# Shaping a nanobody against an Actinomycetes phosphohydrolase

How does a binder grip a surface where oily side chains lie among charged ones? It must cover the nonpolar groups without leaving polar ones cut off from both water and a partner. This mostly helical site on an Actinomycetes phosphohydrolase poses that problem. Structures and outcomes here are computed, not measured: each effect comes from comparing how a model rates the predicted interfaces.

Target: MSSMGDRWAHVLAVGSLAAKLAAQTRHVPDVVVAAAWLHDIGYAPHVRSSGFHPVDGADFLAARHAPSELVSLVAYHSGAAYEAEERGLAAKLAAFGEPEQTNLDMLTLVDMSTGPTGIRVSVHQRLAEILTRYDTDHPVHRAITRSRESLIESCVRAARLLDLSDEWVFAPV

Starting nanobody: QVQLQESGGGLVQAGGSLRLSCAASGSSLSGAVKGWYRQAPGKQREFVAISLGGSTYYAGSVKGRFTISRDNAKNTVYLQMNSLEPEDTAVYYCNVFYKNKNYWGQGTQVTVSA

This is the structural model for those sequences.
Amino acid sequence: MSSMGDRWAHVLAVGSLAAKLAAQTRHVPDVVVAAAWLHDIGYAPHVRSSGFHPVDGADFLAARHAPSELVSLVAYHSGAAYEAEERGLAAKLAAFGEPEQTNLDMLTLVDMSTGPTGIRVSVHQRLAEILTRYDTDHPVHRAITRSRESLIESCVRAARLLDLSDEWVFAPV
Amino acid sequence: QVQLQESGGGLVQAGGSLRLSCAASGSSLSGAVKGWYRQAPGKQREFVAISLGGSTYYAGSVKGRFTISRDNAKNTVYLQMNSLEPEDTAVYYCNVFYKNKNYWGQGTQVTVSA
């Protein structure tokens, strides 16, 4: 099965998890659920441009007049600012404006709690998978190494807002 | 396959210290998520400490008292537990996540008397 098949499964699972959490609480705004469904559209062949999927997805949505918060969430999802720095794309990312931190934290939680094939994972399991997938010289590996404590803190903040336990975030699956 | 063997549990008076060990075989611990969890009687298993690379994270109830560490030469993960309290009484489990699989030790009992 192609890598696009796994990406599809991941995106569907992230969107579904966001929607499930939104059904359980009023704290998950519709824009976060939409961002969860759309966060990886920059990998689609017809959307890909620069090769940096957060920016490519955000550009695609902006061209279609999507709400600015949705565009910013896609642009900044899951530590994209750190990866943009490693790729020399920080200025291009900054042009989108930053999303609301609480919304970004919730998007980060659902994305980082979903493995590459769509299964639930802990945040640490997700980070370890990413670090294994990319060589130490790769921009993604460098970005995750620099951001992993920040990403974990983002997930903890989101979990607390949503009344989810530390066990929800940290328990191995 | 990875096999984990815990040791170092026992009975200790409040205020005392213990060092738990988790020896791994069948893989290098490099690149693995290493963690300690505990389960008290009648309670759910709870997170204690996690390490990935140089980053460590602790449950609020143990932060400042417990330290997770590793000895690469011995392929062993440690949990140094200081200033123990009766509420720390539990079975402690080592967990390793390596190549998308979870491995668990059988647990070691820690009992802290008042």

Numbering is sequential along each chain and follows no antibody scheme. Residues named here belong to the binder up to 114 and to the target above that. Each round mutates the parent, the best design so far.

## Round 1: Y57→H

In the binder's CDR2 loop, Y57 rests against the target's I152 and F170. What does a smaller ring do here?

Prediction: Histidine ranks far better and joins the parent. It touches the same residues, so the contacts alone do not explain the gain.

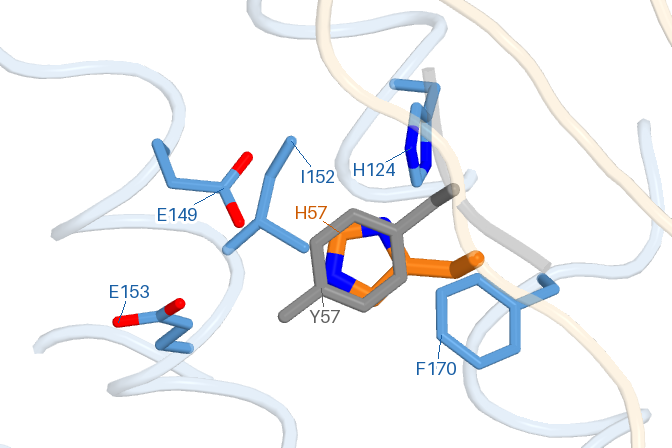
Y57→H near target I152, E153 and F170, with the old side chain gray, the new one orange and target residues blue. Dashes in these pictures mark polar contacts in a single prediction; a bond that most other predictions lack is treated as absent in the text.

## Round 2: F97→Y

F97, in CDR3, lies against Q125 and A128. Does adding a hydroxyl matter?

Prediction: The calculation favors tyrosine, which is carried forward. Its partners are unchanged, though the hydroxyl may suit these partly polar surroundings.

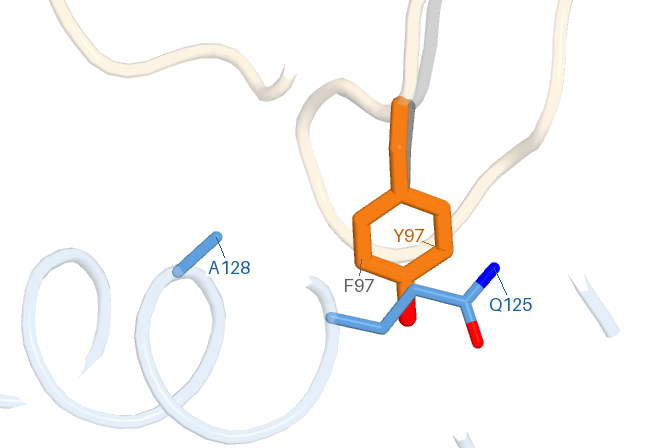
F97→Y beside target Q125 and A128.

## Round 3: G31→T

G31, in CDR1, only grazes A128. What if it acquires a side chain?

Prediction: The ranking is essentially unchanged, and the parent keeps glycine. Threonine also scarcely reaches A128, suggesting a peripheral position.

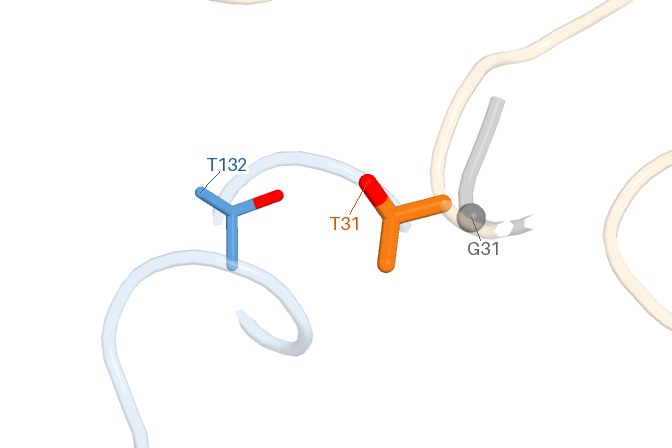
G31→T with target T132.

## Round 4: S55→M

S55, in CDR2, hydrogen-bonds to E149. How does a long nonpolar chain compare?

Prediction: Predicted affinity decreases sharply. Methionine lies against R148 and E149 without that bond, and the binder's N102 loses its bond to V173. The added packing apparently cannot replace a polar partner.

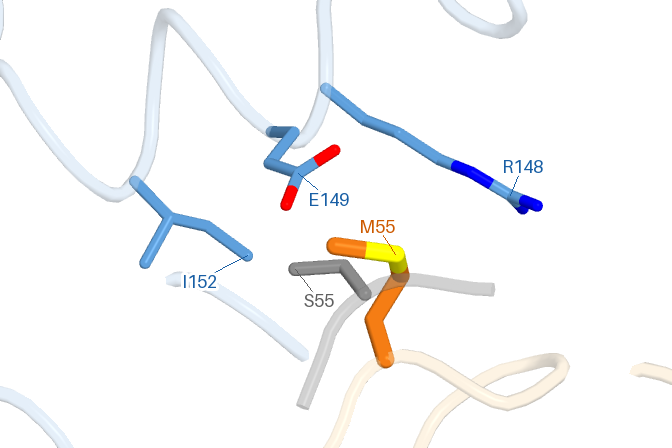
S55→M near target R148, E149 and I152.

## Round 5: L52→M + H57→Y + Y97→F

In this parent, CDR2's L52 touches H124, L127 and R148. H57 meets I152 and F170 and hydrogen-bonds to E153, while Y97 covers Q125 and A128. What happens when methionine accompanies the two original rings?

Prediction: The combination ranks far worse. M52 trades R148 for A128, Y57 lacks the E153 bond, and F97 keeps the same partners. Undoing two gains may explain this, leaving methionine's own effect unknown.

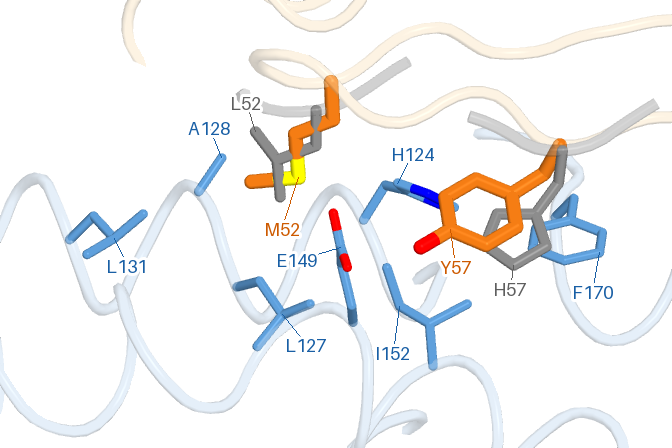
L52→M + H57→Y among target H124, L127, I152 and F170.

## Round 6: H57→K

H57 combines packing against I152 and F170 with a bond to acidic E153. What would a positive charge do?

Prediction: Lysine is strongly disfavored by the calculation. It keeps F170 and forms a salt bridge with D166, but leaves I152 and E153 and approaches the positive R160. Those costs probably outweigh the bridge.

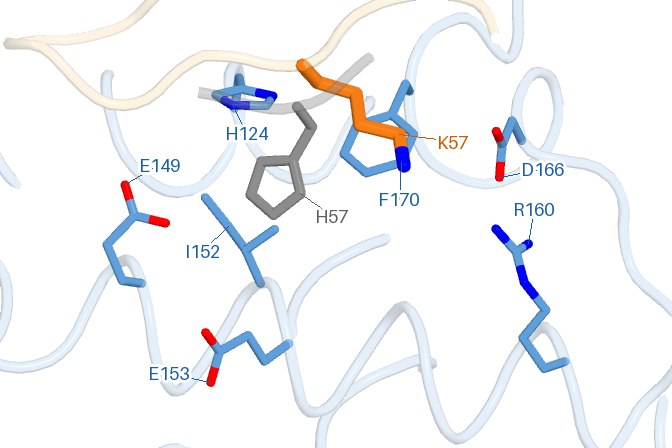
H57→K with target E153, R160, D166 and F170.

## Round 7: N102→V

N102, in CDR3, hydrogen-bonds to Q125 and the backbone of V173. How does similarly sized valine fare?

Prediction: It is predicted to be severely damaging. No reliable binding arrangement emerges, plausibly because valine's side chain can make neither bond.

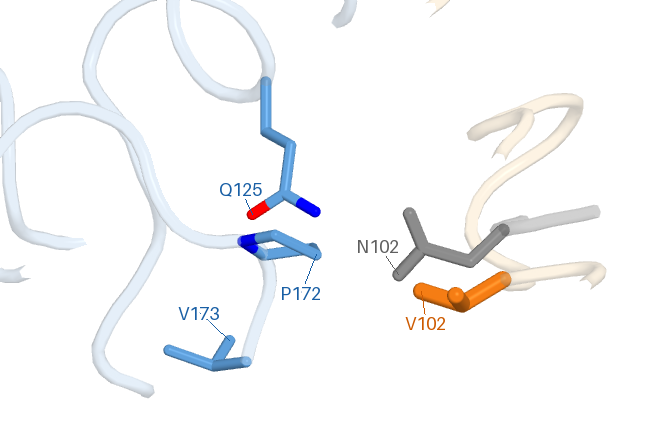
N102→V near target Q125, P172 and V173.

## Round 8: G31→L + I50→W + Y97→L

G31 skims A128, CDR2's I50 sits against H124 and F170, and Y97 meets Q125 and A128. What comes of three hydrophobic replacements?

Prediction: Together they rank far worse. The model cannot place the binder with confidence. Tryptophan might crowd position 50, but no single mutation can be blamed.

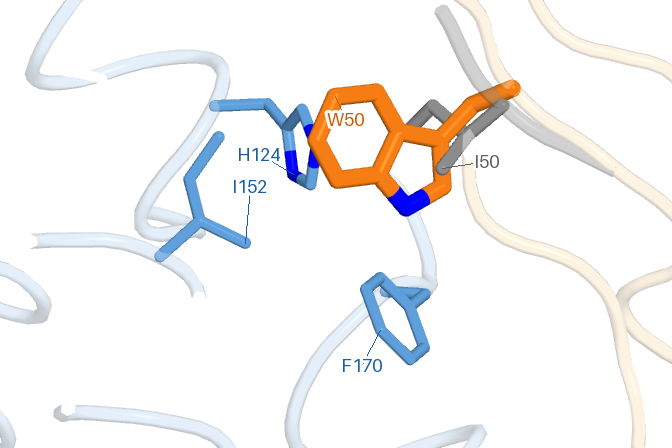
I50→W, overlaid on the parent's pose, with target H124, I152 and F170.

## Round 9: H57→R

Consider again H57, touching I152, F170 and E153. Does arginine's flat charged group behave differently from lysine?

Prediction: Arginine is also predicted to diminish binding greatly. It contacts H124 and F170 and forms a salt bridge with E149, while framework residues Y37 and F47 lose their hydrogen bonds to the target. Accommodating its length may shift the binder.

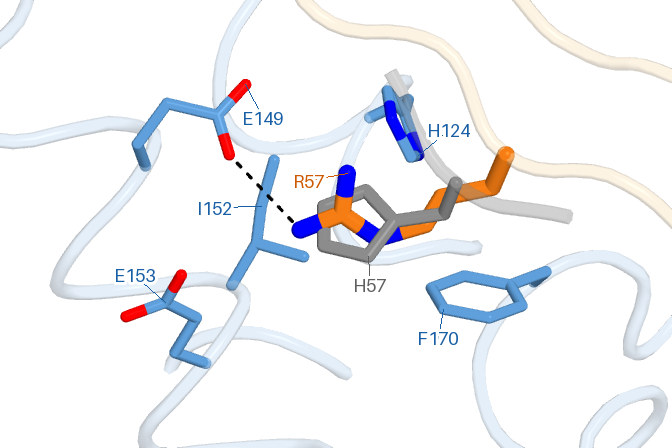
H57→R among target H124, E149 and F170.

## Round 10: L52→D + H57→Y + Y97→F

L52 touches H124, L127 and the positive R148, H57 bonds to E153, and Y97 covers Q125 and A128. What if an acid accompanies the original rings?

Prediction: Predicted affinity decreases steeply. D52 pairs with R148 but abandons H124 and L127. Y57 touches H124 and I152, and F97 only Q125. Lost packing probably contributes, although the reversions obscure aspartate's share.

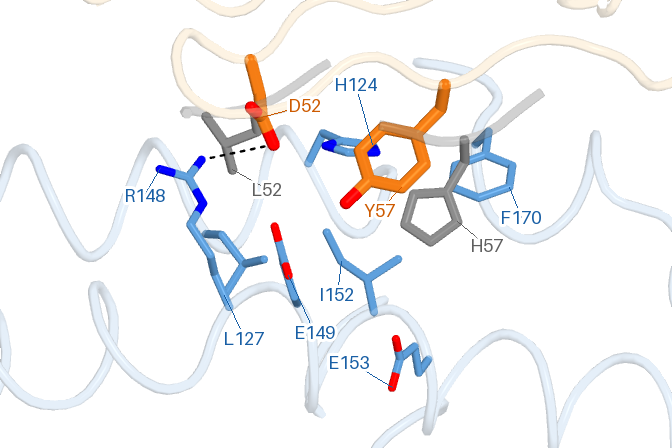
L52→D + H57→Y near target H124, R148 and I152.

## Round 11: Y97→W

Y97 lies across Q125 and A128. What does a larger ring system bring?

Prediction: The calculation strongly disfavors it. Tryptophan adds contact with E129, but the binder's N102 loses its bond to Q125, suggesting that the bulk disturbs a neighbor.

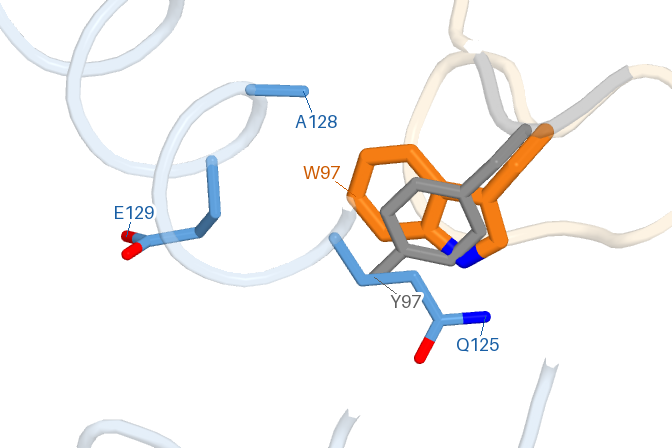
Y97→W beside target Q125, A128 and E129.

## Round 12: H57→F

H57 meets nonpolar I152 and F170 as well as E153. How does a pure hydrocarbon ring compare?

Prediction: Phenylalanine ranks far worse. It touches E149 and I152, giving up F170 and the E153 bond. Since tyrosine, lysine and arginine also trail histidine, compactness and hydrogen bonding probably matter together.

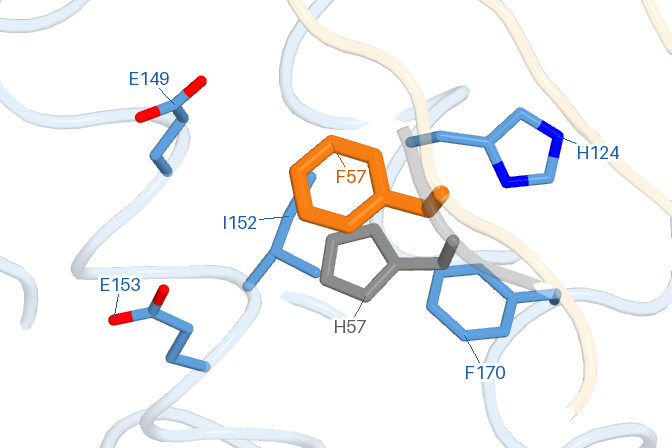
H57→F with target E149, I152, E153 and F170.

## Round 13: L52→W + G53→L + N95→Y

L52 contacts H124, L127 and R148, neighboring G53 brushes R148, and CDR3's N95 rests on P172. What follows from enlarging all three?

Prediction: The set is predicted to boost binding and enters the parent. W52 keeps leucine's partners and adds A128 and L131. L53 lies against R148 and bonds to it through the backbone, while Y95 stays on P172. Elsewhere, the binder's G60 gains a backbone bond to D166 and N100 reaches E129. Broader coverage likely helps, but the credit cannot be divided.

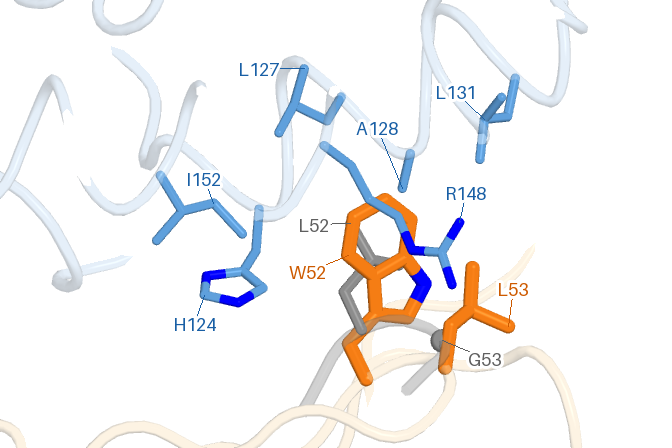
L52→W + G53→L among target L127, A128, L131 and R148.

## Round 14: L53→F + Y95→L + Y97→R

L53 engages R148, Y95 meets P172, and Y97 covers Q125 and A128. What if the first gains a ring and the others lose theirs?

Prediction: The change is predicted to be highly damaging. With no dependable complex to inspect, lost aromatic packing is only one possible cause.

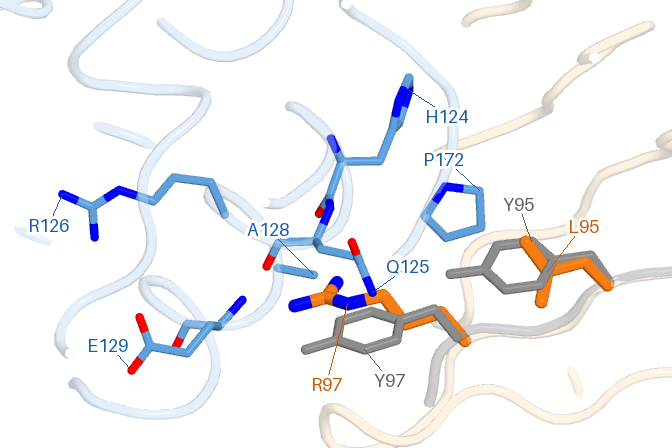
Y95→L + Y97→R, overlaid on the parent's pose, with target Q125, A128 and P172.

## Round 15: A59→L

A59, in CDR2, hardly reaches D166. What does a longer side chain change?

Prediction: Leucine ranks worse. It now presses against D166, perhaps screening the carboxylate from water without offering a polar partner.

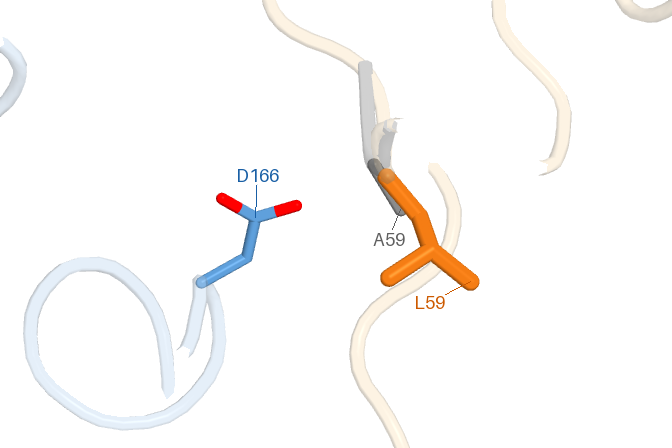
A59→L beside target D166.

## Round 16: I50→Q

I50 nestles against H124 and F170. How does an amide fare beside these rings?

Prediction: Glutamine is heavily disfavored by the calculation. Its binding geometry is uncertain, but the result suggests that this spot prefers a nonpolar side chain.

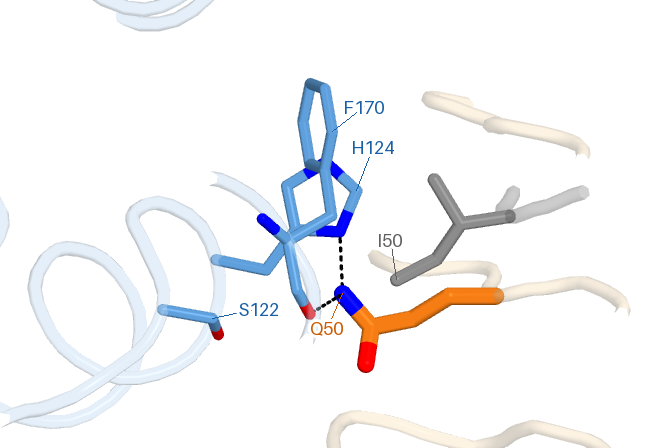
I50→Q near target S122, H124 and F170.

## Round 17: I50→H + Y95→E + Y97→T

I50 touches H124 and F170, Y95 touches P172, and Y97 touches Q125 and A128. What does a more polar face do?

Prediction: Predicted affinity decreases greatly, and the parent stands. The model finds no convincing placement, possibly because three packing positions change at once.

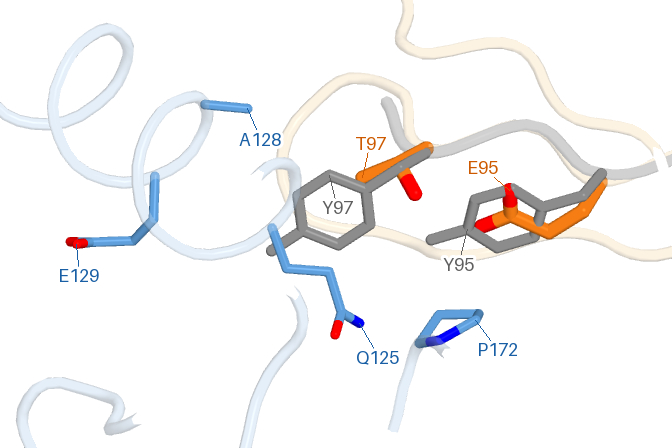
Y95→E + Y97→T, overlaid on the parent's pose, with target Q125, A128 and P172.

## What does this target want from a binder?

The best design comes from round 13. It carries L52→W + G53→L + Y57→H + N95→Y + F97→Y, ranks far better than the start and has a confidently predicted interface.

Final sequence: QVQLQESGGGLVQAGGSLRLSCAASGSSLSGAVKGWYRQAPGKQREFVAISWLGSTHYAGSVKGRFTISRDNAKNTVYLQMNSLEPEDTAVYYCYVYYKNKNYWGQGTQVTVSA

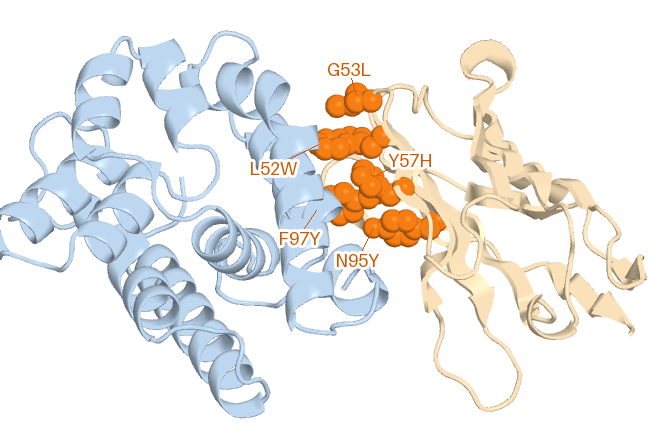
The whole final complex, with the target pale blue, the binder pale orange and mutated side chains as orange spheres.

The predictions favor broad nonpolar and aromatic coverage. The binder's I50 meets the target's H124 and F170, and Y97 covers Q125 and A128, ranking above both phenylalanine and tryptophan. W52 along the helix, L53 at R148 and Y95 on P172 are favored as a group. The framework contributes too, with Y37, F47 and W104 gathered around F170 and P172.

They also favor compact hydrogen-bonding side chains: S55 for E149, N102 for Q125 and V173, and histidine at 57. That histidine lies against I152 and F170 while bonding to a glutamate, E153 in an earlier parent and E149 in the final model.

The calculation disfavors nonpolar replacements for those polar residues, long positive side chains at 57, glutamine at 50 and leucine facing D166. A new salt bridge or extra contact is not expected to help if it displaces the packing and hydrogen bonds already in place.